Engineer: Which surface does the binder cover? The target is a PRC-barrel domain-containing protein from Sphingomonas, possibly just one domain of it.

Target sequence: MSFRTVMLLAAAATLSPSLGQAQETTSPTPAAVPKKGFALKDRDGKKIGTVDMVSASGVVTFIRDMRIYRVPLATVSTNGRTSTTSLSWAEIRN

Starting minibinder: SREEDRAGARRVIEAVREAYPGEGEHYLPRVAEVIRKALGRLPTARQKRRVLHRALRIVHKYIIKGVPDPVEQIAREIGRAVEEELA

Backbone model:
């Protein structure tokens, strides 16, 4: 009885990281967020650049044509290694 | 040429000023000189363009971090970029 209880605890701990370890992903689920190096697409699906930096103030930056562009983090959704802003390139470039 | 290298350095500073008006003004002129000197070490326009792109990313990083006087750190990072081009 007690030995099985100990093994069960260990097994539960090892199940954390995957689908059954959802407990383990029961920690706060990390939001999919933009990171440096992710492809950045505009509203129309056009790749407009590569994420350069995400500031603590809630701004995603990319550098293109020797200019620094910024989009609000709130406009950006991320799936895998691709981030997409709800703004169009025309809106972003002025 | 020296004039072309000065123009390249100015492009970096202007890009930073456009995105972050008023930030870093107490050191940006010295950064422009660092960049101009670094470009003068590079024999080809292609190498100069690559270092300029890196310089812009480097200066942008220090502006965002709010480092009060990052000229030495910027110079070291740009210097490494030049060394990599010349290797």

Analyst: It covers a patch of strands and loops, where the target's hydrophobic M53, I63, M66 and I68 lie among its charged D52, R67 and R70. The binder meets them with helix 1, the following loop and helix 3. Every structure and binding outcome here is a computer prediction, not a measurement.

Engineer: Is binding worse or better with R6E?

Analyst: Neither, as predicted, so the starting design remains the incumbent. This helix 1 position has no steady target contact with either charge. Elsewhere, binder R57 loses its salt bridge to target D52 without evident cost.

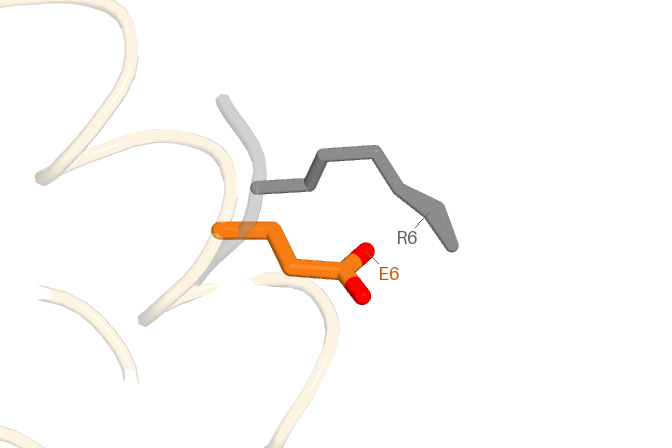
R6E, with no target residue near enough to draw; close-ups show old side chains in gray, new ones in orange and target residues in blue. Each close-up shows one of several predicted models, with close polar atoms joined by dashes; the description keeps to bonds found in a majority of the models.

Engineer: Is complex formation favoured or disfavoured by I64E?

Analyst: Favoured in the model, making this the incumbent. On helix 3, isoleucine only rests against target M53. Glutamate keeps that contact, hydrogen-bonds to target S55 and S57, and forms a salt bridge with target R70, so it seems to suit this polar edge. Binder H60 also gains a hydrogen bond to target T61, while binder A19 loses its backbone bond to target R70.

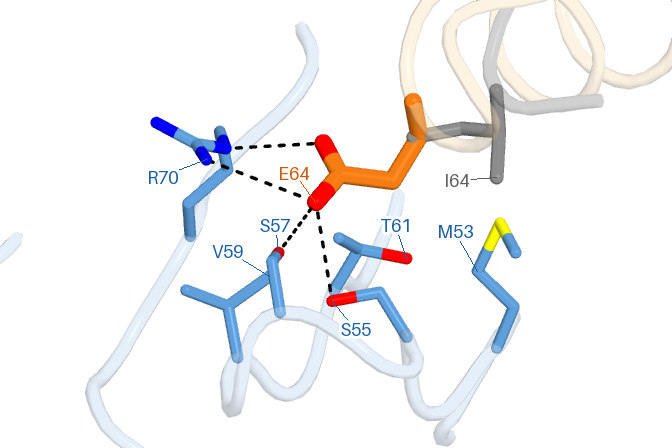
I64E with target M53, S55, S57, T61 and R70.

Engineer: What does D5N do to binding?

Analyst: Nothing notable is predicted, and the incumbent stays. Neither side chain steadily touches the target from this spot on helix 1.

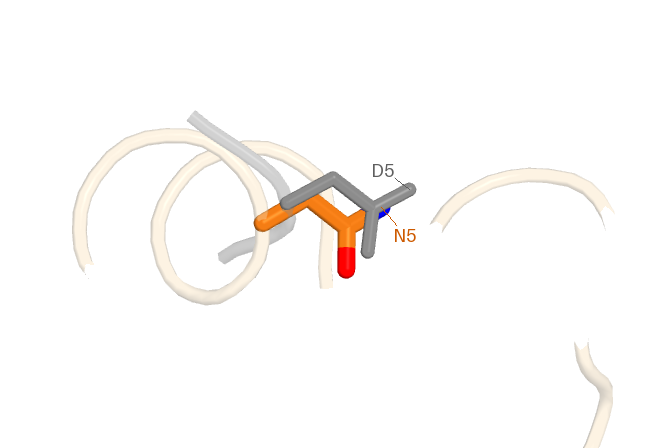
D5N, with no target residue close enough to show.

Engineer: In what direction, if any, would K65E move binding?

Analyst: Upward, by prediction, so it joins I64E in the incumbent. Both side chains lie against target M53 from helix 3, and binder H60 gains contact with target D52. The negative charge may suit the surroundings, but no new salt bridge explains the gain.

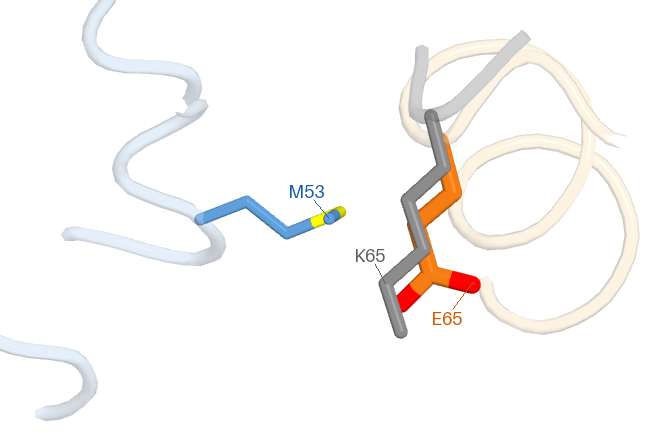
K65E beside target M53.

Engineer: Is binding worse or better with R11I/E64V?

Analyst: Predicted binding is worse. Position 11 on helix 1 still meets target M66. Valine at 64 keeps target M53 but cannot bond to target S55 or R70, and binder H60 loses its hydrogen bond to target T61. Either mutation could be responsible.

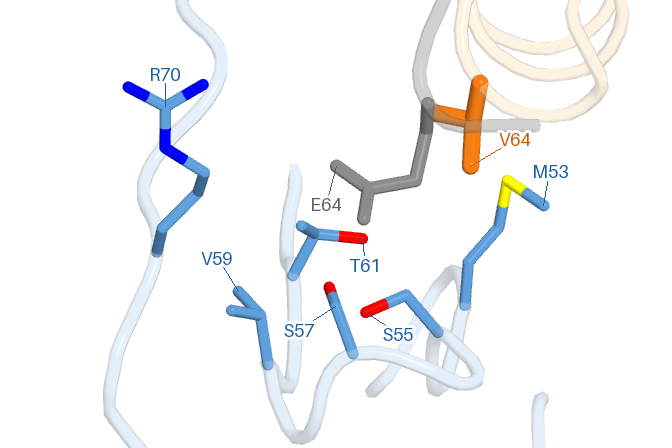
E64V with target M53, S55, T61 and R70.

Engineer: Does A19I favour or disfavour the complex?

Analyst: The model strongly disfavours it. Alanine on helix 1 sits against target I68. Isoleucine reaches target R70 as well, but binder Y20 loses its contacts with both. The branched side chain probably crowds its neighbour out.

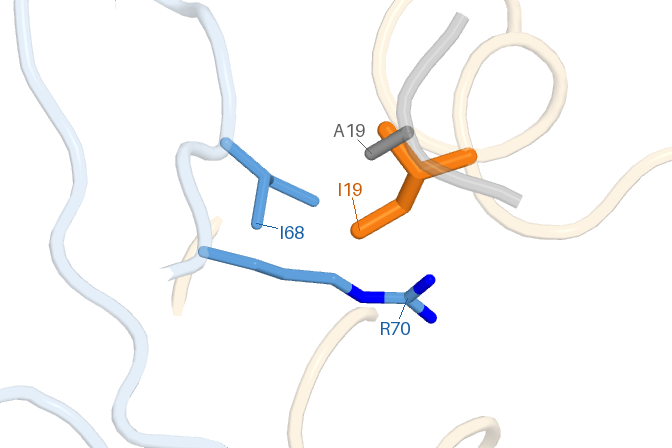
A19I with target I68 and R70.

Engineer: What does A15F/E18K do to binding?

Analyst: It greatly weakens predicted binding, leaving no reliable bound arrangement. In the incumbent's helix 1, A15 just grazes target M66, R67 and I68, while E18 forms a salt bridge with target R67. A bulky ring might clash and lysine might repel the arginine, but the effects cannot be separated.

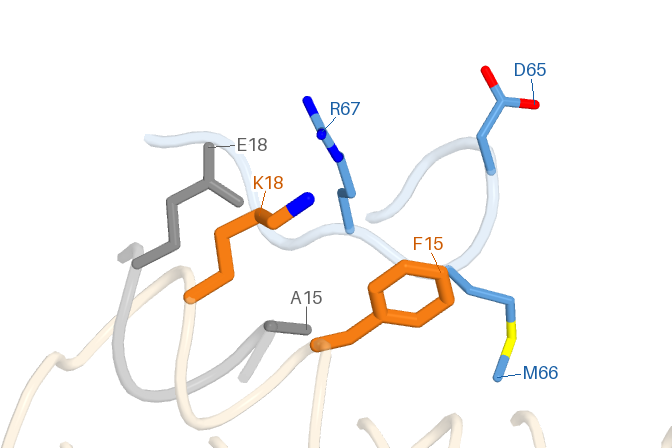
A15F/E18K near target D65, M66 and R67.

Engineer: Which way, if any, would Y20G move binding?

Analyst: Sharply downward in the prediction. The loop tyrosine lies against target I68 and R70, whereas glycine makes no lasting contact. Binder H60 also loses its hydrogen bonds to target D52 and T61, suggesting that the tyrosine supports the surrounding interface.

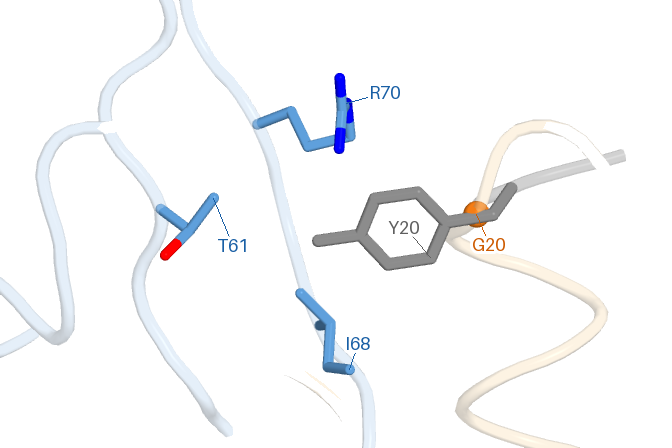
Y20G with target T61, I68 and R70.

Engineer: Is binding worse or better with E64D?

Analyst: It is expected to be worse. Aspartate keeps the target M53 contact and S55 hydrogen bond, but loses the salt bridge to target R70. Binder H60 loses its bond to target T61 too. The charge is unchanged, so glutamate's extra reach appears to matter.

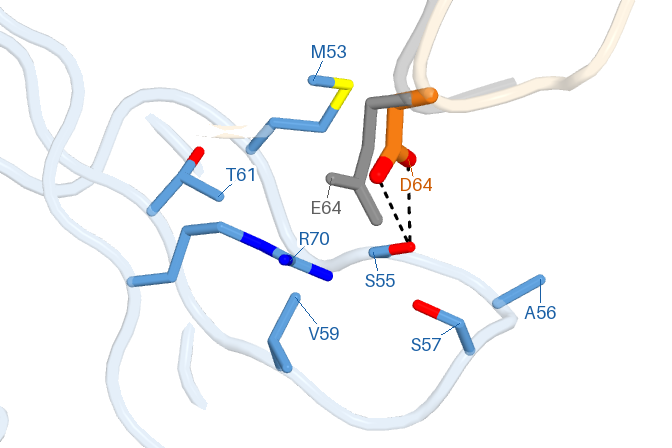
E64D with target M53, S55, T61 and R70.

Engineer: Is complex formation favoured or disfavoured by R11I alone?

Analyst: Strongly disfavoured, the model says. Arginine's long chain lies against target M66, which isoleucine only brushes, and binder H60 loses packing with target D52. Length may help, though that leaves unexplained why R11I/E64V suffers less.

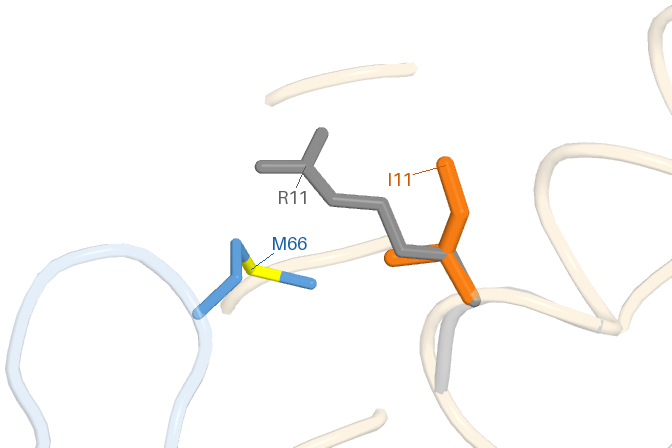
R11I beside target M66, with the old binder laid onto the new pose.

Engineer: What does L52S/E64Y do to binding?

Analyst: It weakens computed binding considerably. On helix 3, serine contacts target M66, which the incumbent's leucine hardly touches. Tyrosine keeps target M53 and S55 and hydrogen-bonds to the backbone of target V54 and S55, but gives up the salt bridge to target R70. That loss may contribute, although neither mutation is isolated.

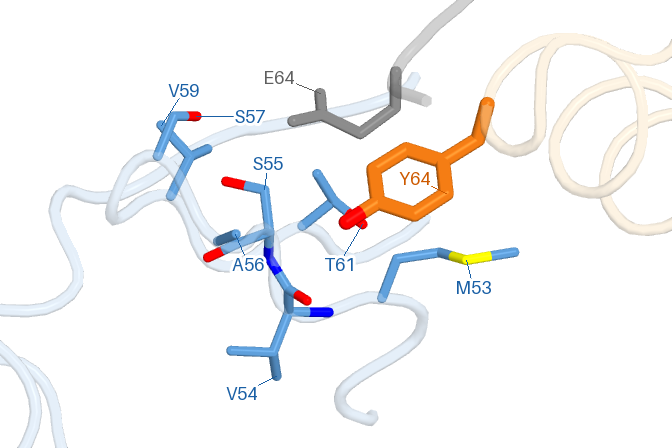
E64Y with target M53, V54, S55 and T61.

Engineer: In what direction would L56F move binding, if at all?

Analyst: Predicted binding drops steeply. Both side chains reach from helix 3 to target I63, M66 and I68. With phenylalanine, however, binder Y20 loses target R70, and binder H60 loses target M53 and its bond to target T61. The larger ring seems to disturb the fit nearby.

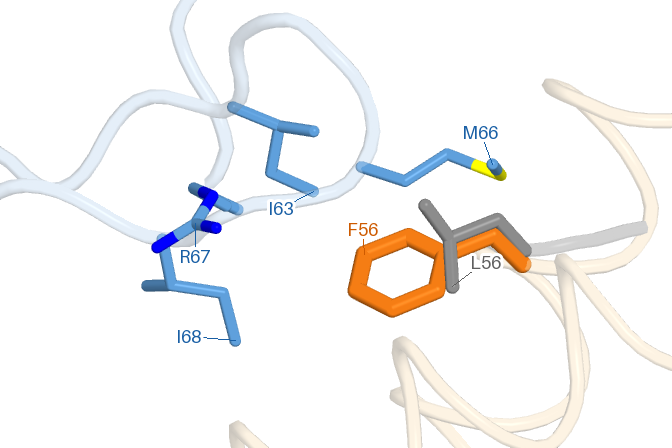
L56F with target I63, M66 and I68, the old binder laid onto the new pose.

Engineer: Is binding worse or better with E65L?

Analyst: Worse, as modelled. Leucine fails to keep glutamate's contact with target M53, and the hydrogen bonds from binder H60 to target T61 and binder E64 to target S55 disappear. Since glutamate also outperforms lysine, an acidic group may help position this end of the helix.

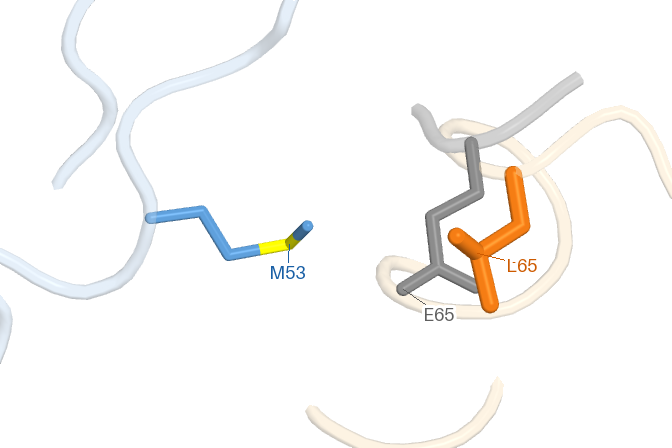
E65L near target M53.

Engineer: Does A19D favour or disfavour the complex?

Analyst: It is heavily disfavoured, with no trustworthy complex predicted. Alanine's methyl group fits against target I68. Aspartate would put a larger, charged group against that hydrophobic surface, which is probably costly.

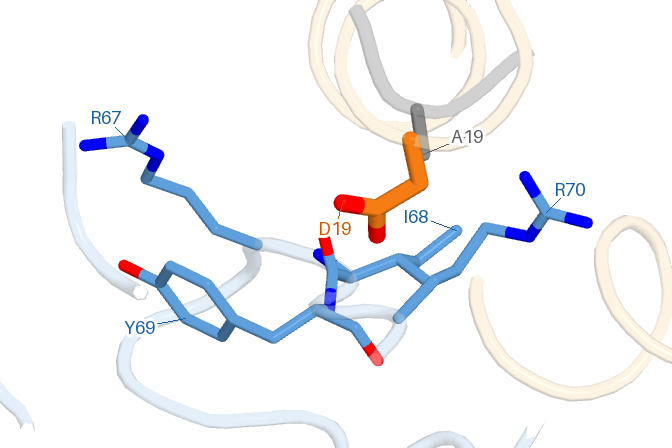
A19D laid onto the earlier design's pose, with target R67, I68, Y69 and R70.

Engineer: What does Y20F do to binding?

Analyst: It markedly weakens predicted binding. The ring keeps target R70 but loses target I68. The binder E64 salt bridge to target R70 and the binder H60 bond to target T61 also go. Only a hydroxyl is removed, so it may help organise this region, though no direct hydrogen bond from it to the target is evident.

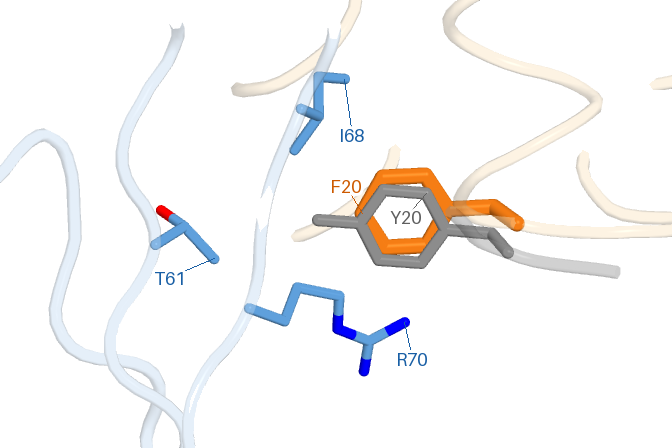
Y20F with target T61, I68 and R70.

Engineer: Which way, if any, would A19K/L56W move binding?

Analyst: Far downward, and the model finds no convincing placement. Both mutations add bulk where the incumbent meets target I68, and tryptophan must also fit against target I63 and M66. Crowding would agree with A19I and L56F, but blame cannot be divided.

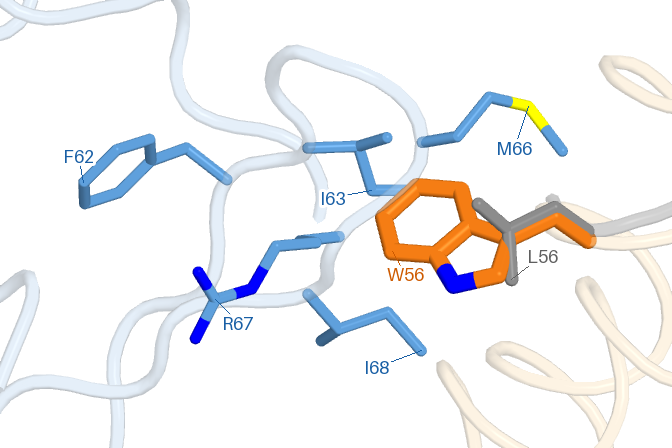
L56W laid onto the earlier design's pose, with target I63, M66 and I68.

Engineer: Is binding worse or better with V59I/E72P?

Analyst: Better in the prediction, so both enter the incumbent. Neither binder position, 59 on helix 3 or 72 on helix 4, steadily touches the target before or after. Binder E64 gains contact with target T61, while binder H60 loses its hydrogen bond to target D52. A subtle change in the binder's own structure is plausible, but the contacts do not explain the gain or credit either mutation.

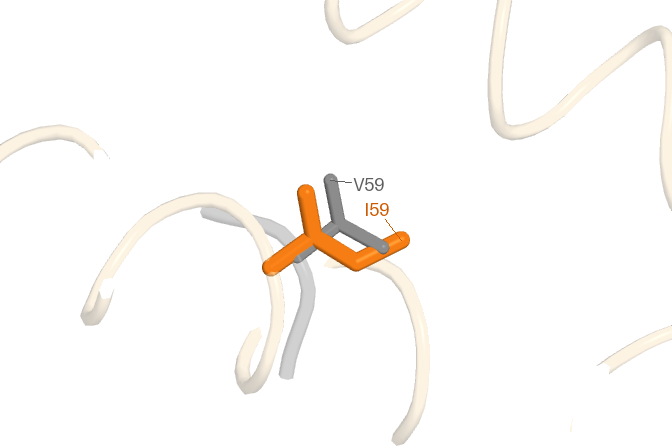
V59I, with no target residue near enough to draw.

Engineer: Is complex formation favoured or disfavoured by A19V?

Analyst: Disfavoured, by prediction. Valine keeps target I68 and adds target R70, yet the extra contact does not pay. As with isoleucine, space may be limiting, and the smaller valine costs less.

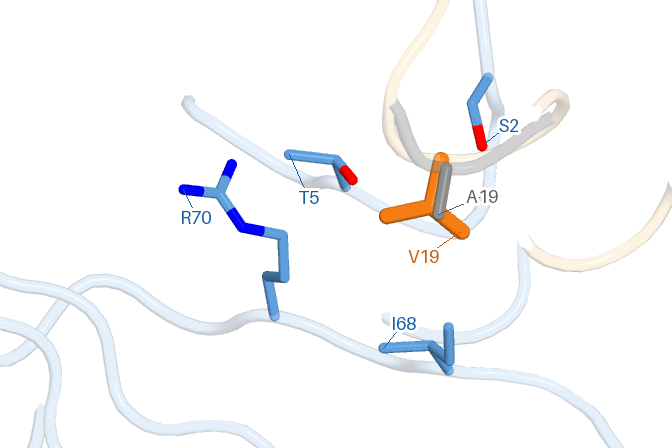
A19V with target I68 and R70, the old binder laid onto the new pose.

Engineer: Which design is best overall?

Analyst: The one carrying V59I/I64E/K65E/E72P. It has a confidently modelled interface and far better predicted binding than the start.

Final sequence: SREEDRAGARRVIEAVREAYPGEGEHYLPRVAEVIRKALGRLPTARQKRRVLHRALRIIHKYIEEGVPDPVPQIAREIGRAVEEELA

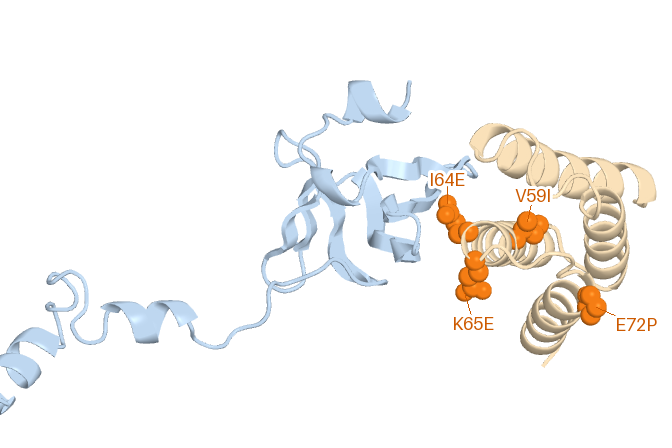
The final complex, with the target pale blue, the binder pale orange and the changed side chains as orange spheres.

Engineer: What does this target want from a binder?

Analyst: The predictions favour a snug hydrophobic centre with well-placed polar groups around it. In the centre, that means binder leucine at 56 against target I63, M66 and I68, a small alanine at 19 against target I68, and tyrosine at 20 across target I68 and R70. Binder H60 spans the patch and hydrogen-bonds to target T61, a bond that many weaker designs lose.

At the edge, they favour binder glutamate at 64, long enough to reach target S55 and R70, another glutamate at 65 beside target M53, and arginine over isoleucine at 11. The best design also keeps salt bridges from binder E18 to target R67 and binder R57 to target D52, though neither is tested by mutating that residue alone. The predictions argue against extra bulk at binder 19 or 56, charge at 19, trimming the tyrosine at 20, and shortening the acid at 64.